Target, a coil-containing protein from an unclassified member of the Caudoviricetes: MKDLLLVVRPDGEEIRVNLNDTYPNCSFRLVSEAKQKKPRHLDEFIVEHLAFEPQGRVHGDMLIRAFKRAHHTSLSDRDISIALSTALRLRGADKSVVSIKGIKLQGYKGVRLL
Starting antibody Fv, heavy-chain (VH) and light-chain (VL) variable domains: VH: QVQLKQSDAELVKPGASVKISCKASGYTSNDPGMHWVKQKPEQGLDWIGYINPYRGNTKYNEKFKDKVTLTADKSSSTASMHLNSLTSEDSAVYFCKRYYNLREYWGQGTTLTVSS VL: DILMTQSHKFMSTSVGDRVSITCKASQDIEDNVAWYQQKPGRSPKVLIYSASKRNTGVPDRFTGSGSGTDFTLTISNVQSEDLTDYFCQQAYDDPTTFGVGTKLELK

Backbone model:
Amino acid sequence: MKDLLLVVRPDGEEIRVNLNDTYPNCSFRLVSEAKQKKPRHLDEFIVEHLAFEPQGRVHGDMLIRAFKRAHHTSLSDRDISIALSTALRLRGADKSVVSIKGIKLQGYKGVRLL
Amino acid sequence: QVQLKQSDAELVKPGASVKISCKASGYTSNDPGMHWVKQKPEQGLDWIGYINPYRGNTKYNEKFKDKVTLTADKSSSTASMHLNSLTSEDSAVYFCKRYYNLREYWGQGTTLTVSS
Amino acid sequence: DILMTQSHKFMSTSVGDRVSITCKASQDIEDNVAWYQQKPGRSPKVLIYSASKRNTGVPDRFTGSGSGTDFTLTISNVQSEDLTDYFCQQAYDDPTTFGVGTKLELK
């Protein structure tokens, strides 16, 4: 394993993410964006509330509401949506119009809400 | 790499209880959940349920809700399935399954035989 | 629960042939179907997701098609290692459910 990301949760629990397993055949470099808005606890939310399964589907608005129920934030829905889009795509989910029981809305394939 | 190692085959008497375990090895992704599946000979597959070890939240197929209890231990990377009040209908191969990077990983299966 | 019906428990074929295994859902499930292969004594292996998306490493002789209620797994140029069991699975609604399987046998 060449590229390992350590995620430390607010309760002190550590989660190790193997970047090469998550993003095969990719190279990695750290970039810094001082003005990037990332919600606190986003990675914790992903671990606790989402499942990455090839046939998983979720609407984007359901994710925003679930995140707000799980964590206090002053970020706008738009900022939360952008951060989710980035994090989910890096984990292999695809943003698209998804149908869930006949209702078609913007969301993601490859992930579901638990 | 991610591997799922299940406990050994079990031969038990009717009315007993049993625990089948599934230990994950290797680094895990953000999706640590574990699914359980039952396979009876010639009857195909039944999804039993799911557990997320970080919250301990579970989801059960209603047909197994009174038969099965799922638990998980984050520190040992082990999920367990407890089956109670065993009958011959519980004789099957039981699999654990998880996803990592959208790929499926299955345990080798645990054969449970309930015999008087 | 959504019933997944594989109308043929057994199908006979020859190496080199083209065979199609069918699966019918008891309701419209859009494209929420996966296809699995299982060899004797082994755990299942997913071949196809979302009705038509081939899983990584699966040979391109395996193709999936269909939507709504009728789904097909097609194996072109059948190989001897393909003579085993195939299951469909719906992921549209909880609980996820499986077809009882179709066994490909040598003619």

Residues were numbered sequentially along each chain as shown. Everything said here about structure and binding came from a structure prediction model; no assay measured any of it, and whether these designs truly bind is unknown.

The modelled site on the target combined three kinds of surface. A helix offered E44, V47 and E48. Strands contributed A51, F52, S99 and R112, and loops supplied E53, P54, Q55, R57, G92, K101, G102 and G110, along with L114, the last residue of the chain shown. VH lay over the helix, the E53-P54 turn and L114. Its Y50 packed on L114, N52 hydrogen-bonded to the backbone of V47, and Y99 and L102 covered E53 and P54, with L102 also reaching F52, G92 and G110. VL faced a basic patch. Its E30 and D31 formed salt bridges with R57, D93 formed one with K101, and Y92 packed on K101, while Y49 and A91 rested against Q55. Both V33 and S50 of VL hydrogen-bonded to Q55 through their own backbones.

The first variant carried the VL mutation Y92D, in CDR-L3. The tyrosine had packed on target K101, and the aspartate offered a negative charge to that lysine in place of an aromatic ring. The mutation was predicted to be damaging, and the starting design remained the running best. The model did not settle on a placement for D92, so no new contact could be read with confidence. Probably the charge did not make up for the lost aromatic surface, particularly with D93 already paired with K101.

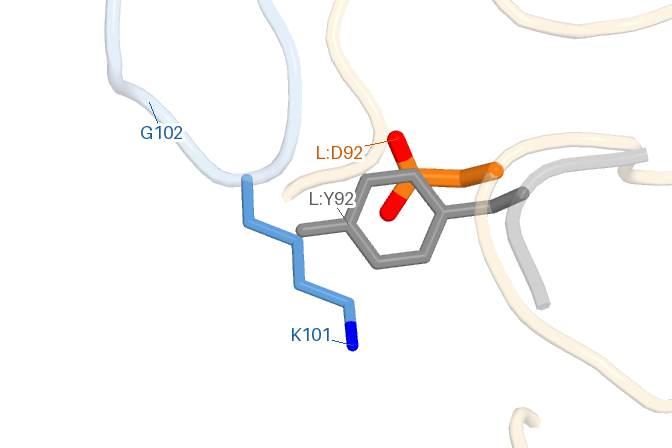
VL Y92D beside target K101 and G102, with the old side chain gray, the new one orange and the target's residues blue. Dashes in these pictures mark polar contacts in a single prediction; a bond that most other predictions lack is treated as absent in the text.

In CDR-L1, the VL mutation E30F replaced an acid with a large aromatic residue. E30 had been among the busiest residues in the interface, with a salt bridge to target R57 and hydrogen bonds to S99 and to the backbone of G102. The exchange was expected to reduce affinity strongly, and it was not kept. F30 had no reliable modelled position. The likely reason is simple: phenylalanine has no charge with which to answer R57.

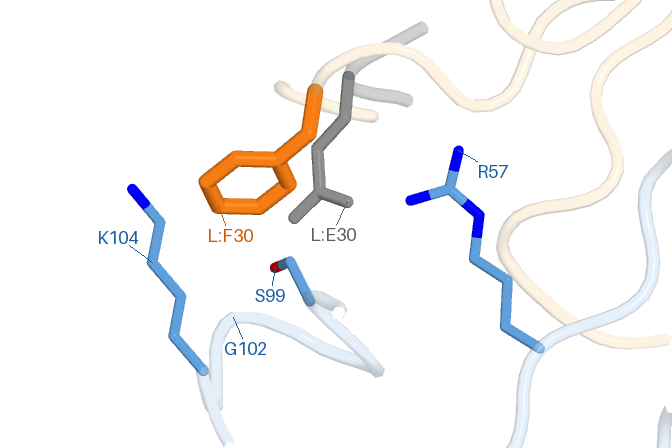
VL E30F with target R57, S99, G102 and K104.

Another variant combined three mutations: Y27D and T28A in CDR-H1 of VH, and D31Y in CDR-L1 of VL. Neither heavy-chain residue had made a steady contact with the target, whereas VL D31 had formed a salt bridge with R57. Together the three were predicted to be damaging, and the running best was unchanged. None of the new side chains was placed dependably. Loss of the negative charge at VL 31 may have contributed, but the mutations were not separated, so the blame cannot be assigned.

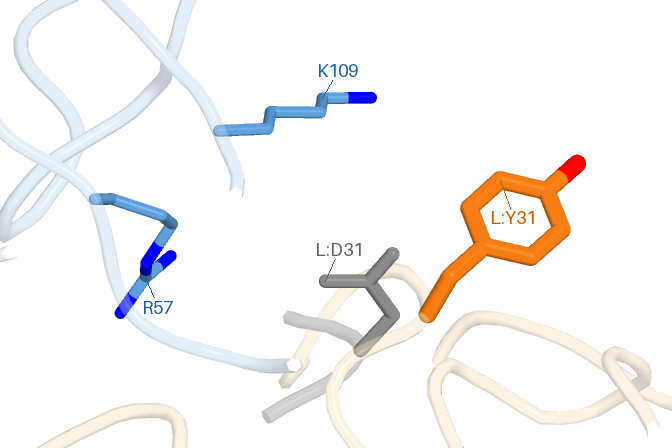
VL D31Y near target R57 and K109.

The VH mutation N101G shortened a residue in CDR-H3 that had no steady contact with the target. It was predicted to be tolerated, with affinity expected to stay about the same, and the running best was retained. G101 likewise touched nothing steadily. Elsewhere, the approach of VL K53 to the like-charged target K109 disappeared, without a visible benefit. A side chain that had made no steady contact was probably dispensable.

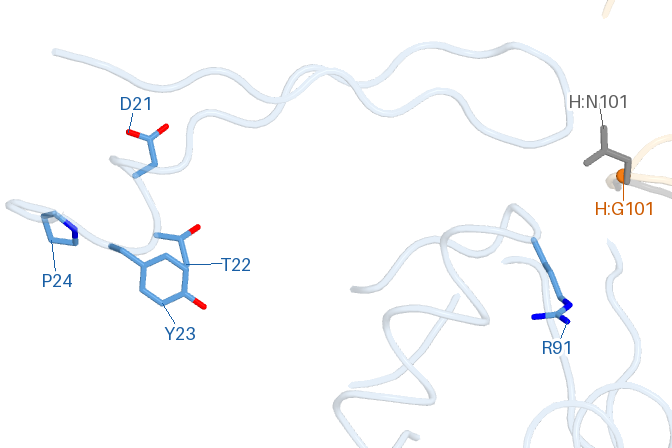
VH N101G and the nearby target residues D21, T22, Y23, P24 and R91.

The VL mutation Y92F returned to the CDR-L3 tyrosine that packed on target K101. This time the aromatic ring was kept and only the hydroxyl group removed. Even so small a change was predicted to be damaging, and Y92 stayed in the running best. F92 was not placed with confidence. Taken with Y92D, the result suggests that this position needed both the ring and its polar hydroxyl, although the contacts do not show what the hydroxyl did.

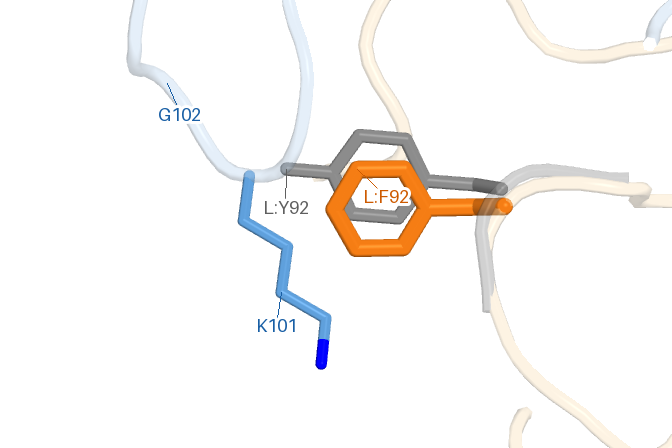
VL Y92F beside target K101 and G102.

Three mutations were then joined in one variant: Y100N and L102S in CDR-H3 of VH, and N32H in CDR-L1 of VL. VH Y100 had made no steady contact. VH L102 had packed on F52, E53, P54, G92 and G110 of the target, and VL N32 had hydrogen-bonded to R57. The combination was expected to reduce affinity, and it was set aside. None of the three replacements had a trustworthy position. Serine is smaller and more polar than leucine, so a loss of nonpolar packing at VH 102 is a plausible cause, but the other two mutations could also have contributed.

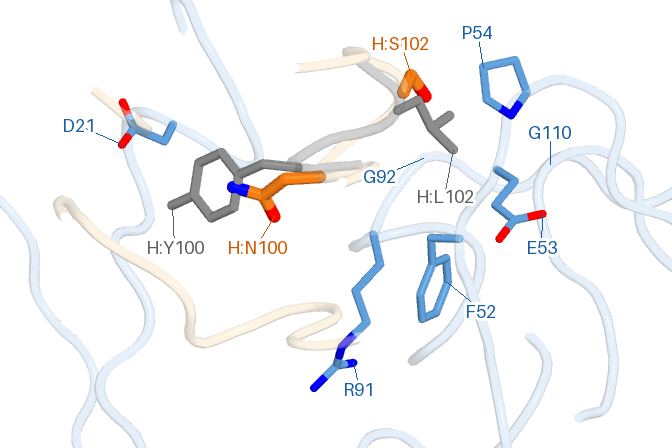
VH L102S and Y100N, with the variant laid onto the earlier design's pose, near target D21, F52, E53, P54, R91, G92 and G110.

The VL mutation N32L changed the same CDR-L1 position on its own. Asparagine had given a hydrogen bond to target R57; leucine could not. The mutation was predicted to be strongly advantageous, and the variant became the running best. L32 packed on R57 instead. The gain may reflect nonpolar contact with the carbon-rich part of the arginine side chain, while the neighboring acids E30 and D31 continued to answer its charge.

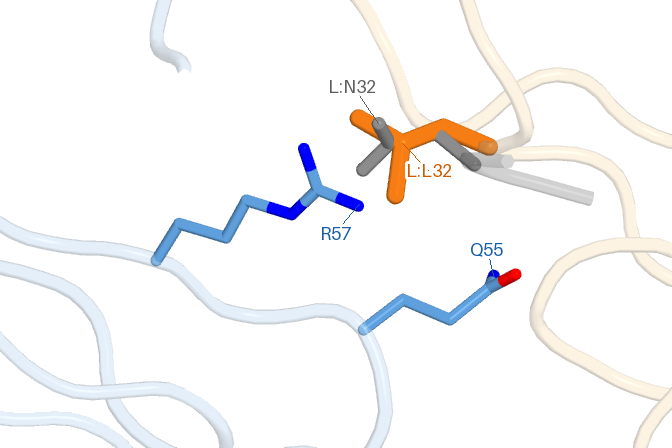
VL N32L with target Q55 and R57.

With L32 in place, the VH mutation Y99N replaced an aromatic residue of CDR-H3 that had packed on target E53 and P54. Affinity was expected to fall sharply, and Y99 was kept. N99 still packed on E53 but no longer on P54. Around it, VH N30 lost its packing on V47, and VH N52 exchanged a hydrogen bond to the backbone of V47 for one to the backbone of E48. Asparagine is smaller and has no ring, so it probably covered this surface too thinly.

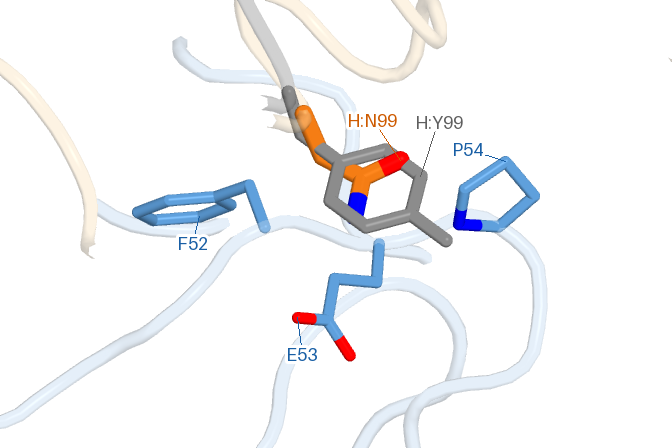
VH Y99N with target F52, E53 and P54.

In CDR-L2, the VL mutation S50R put a long, positively charged side chain where a small serine had stood. S50 had met the target through a hydrogen bond from its own backbone to Q55. The mutation was predicted to be severely damaging, and it was rejected. The backbone bond survived and R50 also packed on Q55, yet the whole binding pose shifted. VL E30 lost its salt bridge with R57 and its hydrogen bond to the backbone of G102, and VL D31 lost its salt bridge with R57. The added bulk was probably what the interface could not absorb.

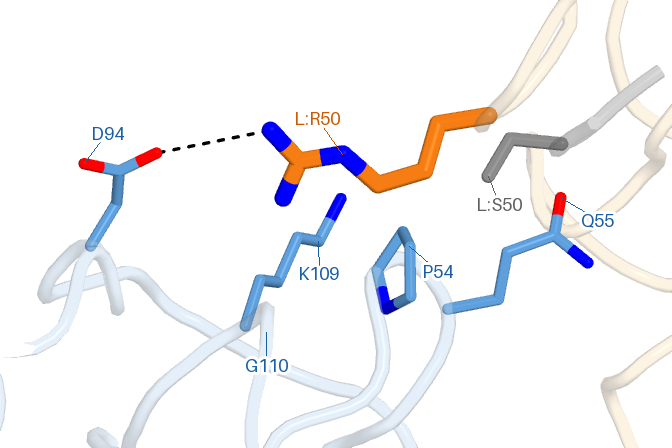
VL S50R near target P54, Q55, D94, K109 and G110.

The VL mutation T96Y enlarged a CDR-L3 residue that had made no steady contact. It was predicted to be advantageous, and the running best now carried Y96 along with L32. The new tyrosine made only a marginal contact with target R112. Meanwhile VL L32 gained packing on Q55, and VH N30 lost its packing on V47. These modest changes do not fully explain the improvement.

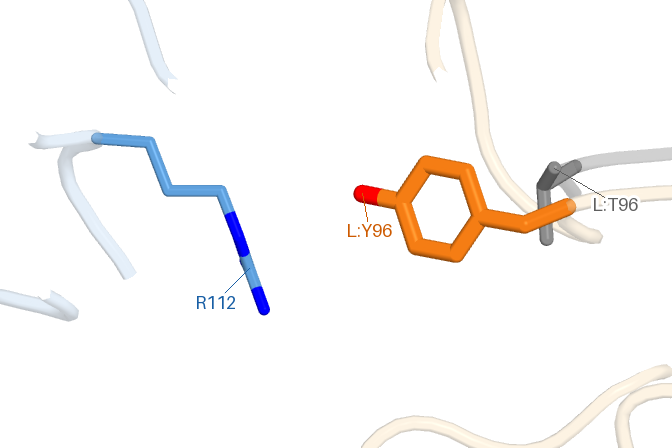
VL T96Y beside target R112.

In CDR-H1, the VH mutation N30T exchanged one small polar residue for another. N30 had by now only a slight contact with target R91. The change was predicted to be tolerated, with no clear effect on affinity, and the running best kept N30. T30 made faint contact with V47 and R91. So little was at stake at this position that a neutral result is unsurprising.

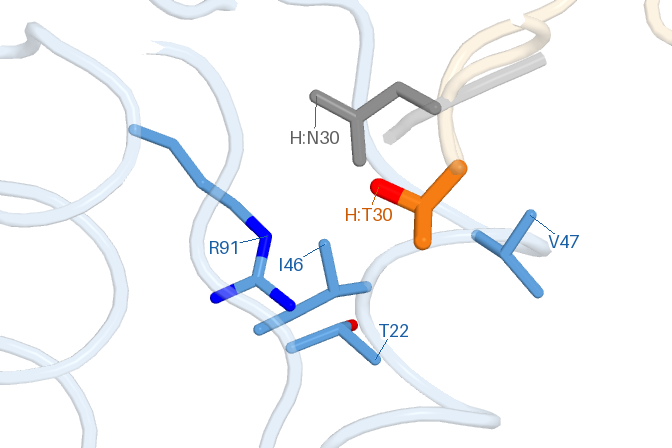
VH N30T with target T22, I46, V47 and R91.

The next variant altered all three light-chain loops through E30K, S50Y and D93Y. In the running best, E30 bound R57, S99 and the backbone of G102; S50 held Q55 through its backbone; and D93 formed a salt bridge with K101. The trio was predicted to be highly damaging, and the running best stood. K30 only grazed S99, and Y93 had no steady contact. Y50 kept the backbone bond and packed on Q55 and K109, while VL Y92 gained contacts with R57 and S99. VL D31 lost its salt bridge with R57, and VH lost contacts with V47 and E48. Removing two acids and adding a lysine beside a basic patch offers a likely explanation, though the share of each mutation is unknown.

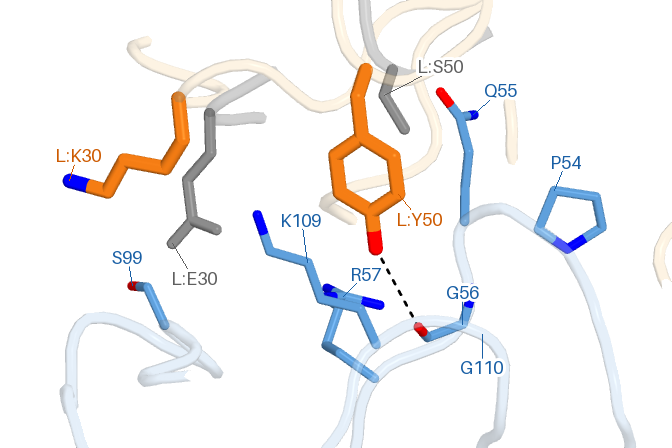
VL S50Y and E30K with target P54, Q55, G56, R57, S99, K109 and G110.

Another triple variant joined Y50D in CDR-H2 and L102F in CDR-H3 of VH to S50A in CDR-L2 of VL. VH Y50 had packed on target L114, VH L102 had covered F52, E53, P54, G92 and G110, and VL S50 had given its backbone bond to Q55. A large loss of affinity was expected, and none of the mutations was carried forward. D50 formed a salt bridge with R112 but gave up L114. F102 kept the leucine's contacts and added R91, and A50 kept the bond to Q55. The pose shifted, and VH N52 moved its hydrogen bond from the backbone of V47 to that of E48. Trading an aromatic side chain for a charged one beside L114 may have been costly, but the combination leaves this unproven.

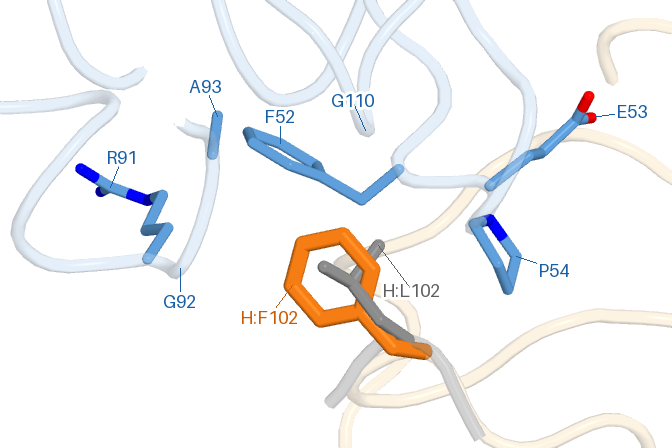
VH L102F near target F52, E53, P54, R91, G92, A93 and G110.

The VL mutation E30I tested a branched, nonpolar side chain at the CDR-L1 position that bound R57, S99 and the backbone of G102. It was predicted to be damaging, and E30 was retained. I30 packed on S99 but replaced none of the glutamate's polar contacts, and the salt bridge between VL D93 and K101 was lost as well. As with E30F, the missing negative charge is the likeliest cause.

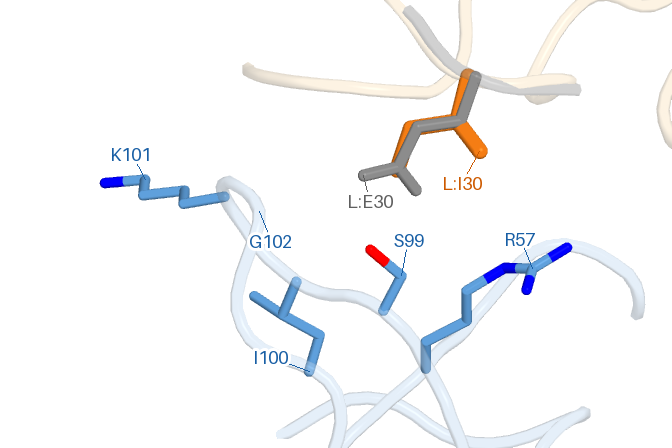
VL E30I with target R57, S99, I100, K101 and G102.

Three VH mutations came together in another variant: N30T and G33V in CDR-H1, and R55T in CDR-H2. N30 had barely met target R91, G33 had made no steady contact, and R55 had packed on E48 and H49. The set was predicted to be advantageous, and it became the running best. V33 packed on L114, T55 kept E48 but not H49, and T30 lightly touched V47. The pose shifted somewhat: VH N52 gained a hydrogen bond to the backbone of E48 and lost its packing on L114. Because N30T had been neutral alone in the same background, the gain probably came from G33V, R55T or their combination. Nonpolar contact between V33 and L114 is one possible source.

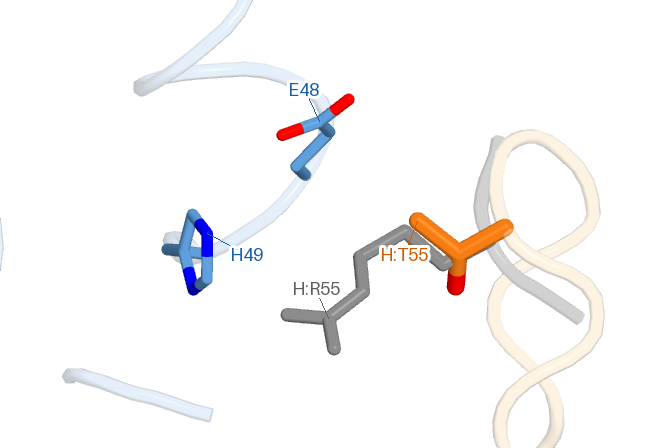
VH R55T with target E48 and H49.

The VH mutation Y50F removed only the hydroxyl from the CDR-H2 tyrosine that packed on target L114. Its predicted effect was neutral, and Y50 stayed. F50 packed on L114 as before, which suggests that the ring mattered here more than the hydroxyl.

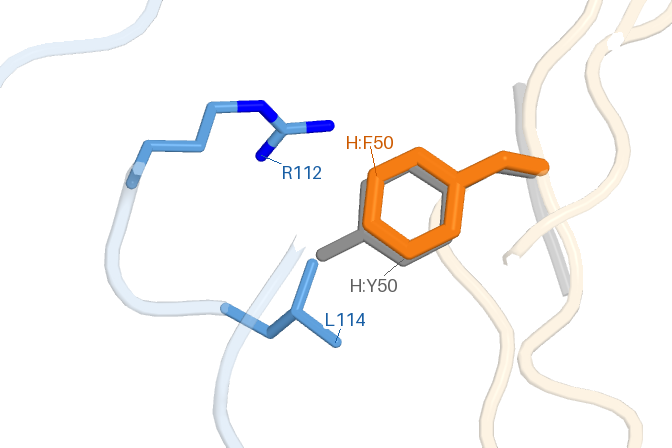
VH Y50F with target R112 and L114.

The overall best was therefore the variant that had introduced N30T, G33V and R55T in VH, on top of N32L and T96Y in VL. Its affinity was predicted to be far better than that of the starting design.

Best design, VH and VL: VH: QVQLKQSDAELVKPGASVKISCKASGYTSTDPVMHWVKQKPEQGLDWIGYINPYTGNTKYNEKFKDKVTLTADKSSSTASMHLNSLTSEDSAVYFCKRYYNLREYWGQGTTLTVSS VL: DILMTQSHKFMSTSVGDRVSITCKASQDIEDLVAWYQQKPGRSPKVLIYSASKRNTGVPDRFTGSGSGTDFTLTISNVQSEDLTDYFCQQAYDDPYTFGVGTKLELK

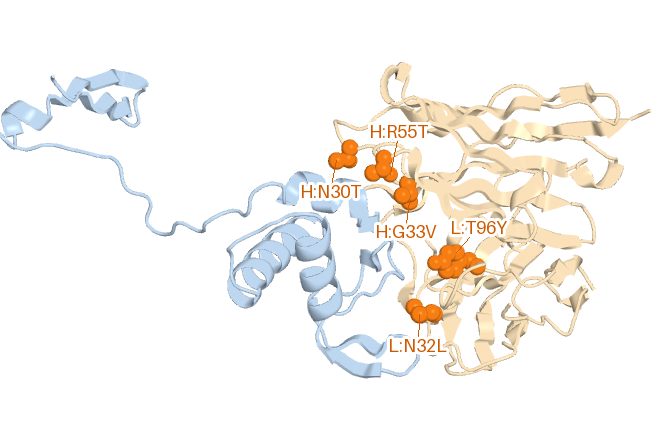
The whole final complex, with the target pale blue, the binder pale orange and the side chains that differ from the start shown as orange spheres.

For this target, the predictions favored a light chain that met the basic patch with acids. VL E30 was the best supported: phenylalanine and isoleucine each lowered predicted affinity there, and lysine did so within a combination. D31 and D93 appeared to play similar roles opposite R57 and K101, but they were changed only alongside other residues. Between the acids, a nonpolar leucine at VL 32 was strongly favored. VL 92 favored tyrosine itself, since neither an acid nor a bare phenyl ring replaced it. VL 96 favored tyrosine over threonine, for reasons the contacts left unclear. At VL 50 the predictions favored a small residue over arginine; tyrosine and alanine were tried only in losing combinations.

On the heavy chain, Y99 was favored as an aromatic cover for E53 and P54. An aromatic ring at VH 50 suited L114, with or without its hydroxyl. L102 made broad nonpolar contact, though its changes were never isolated. V33 and T55 were favored as part of a set, while positions 30 and 101 tolerated the single changes tried. What the predictions advised against was stripping negative charge from the face opposite R57 and K101, crowding VL 50 with a long charged side chain, and thinning the aromatic contact at VH 99.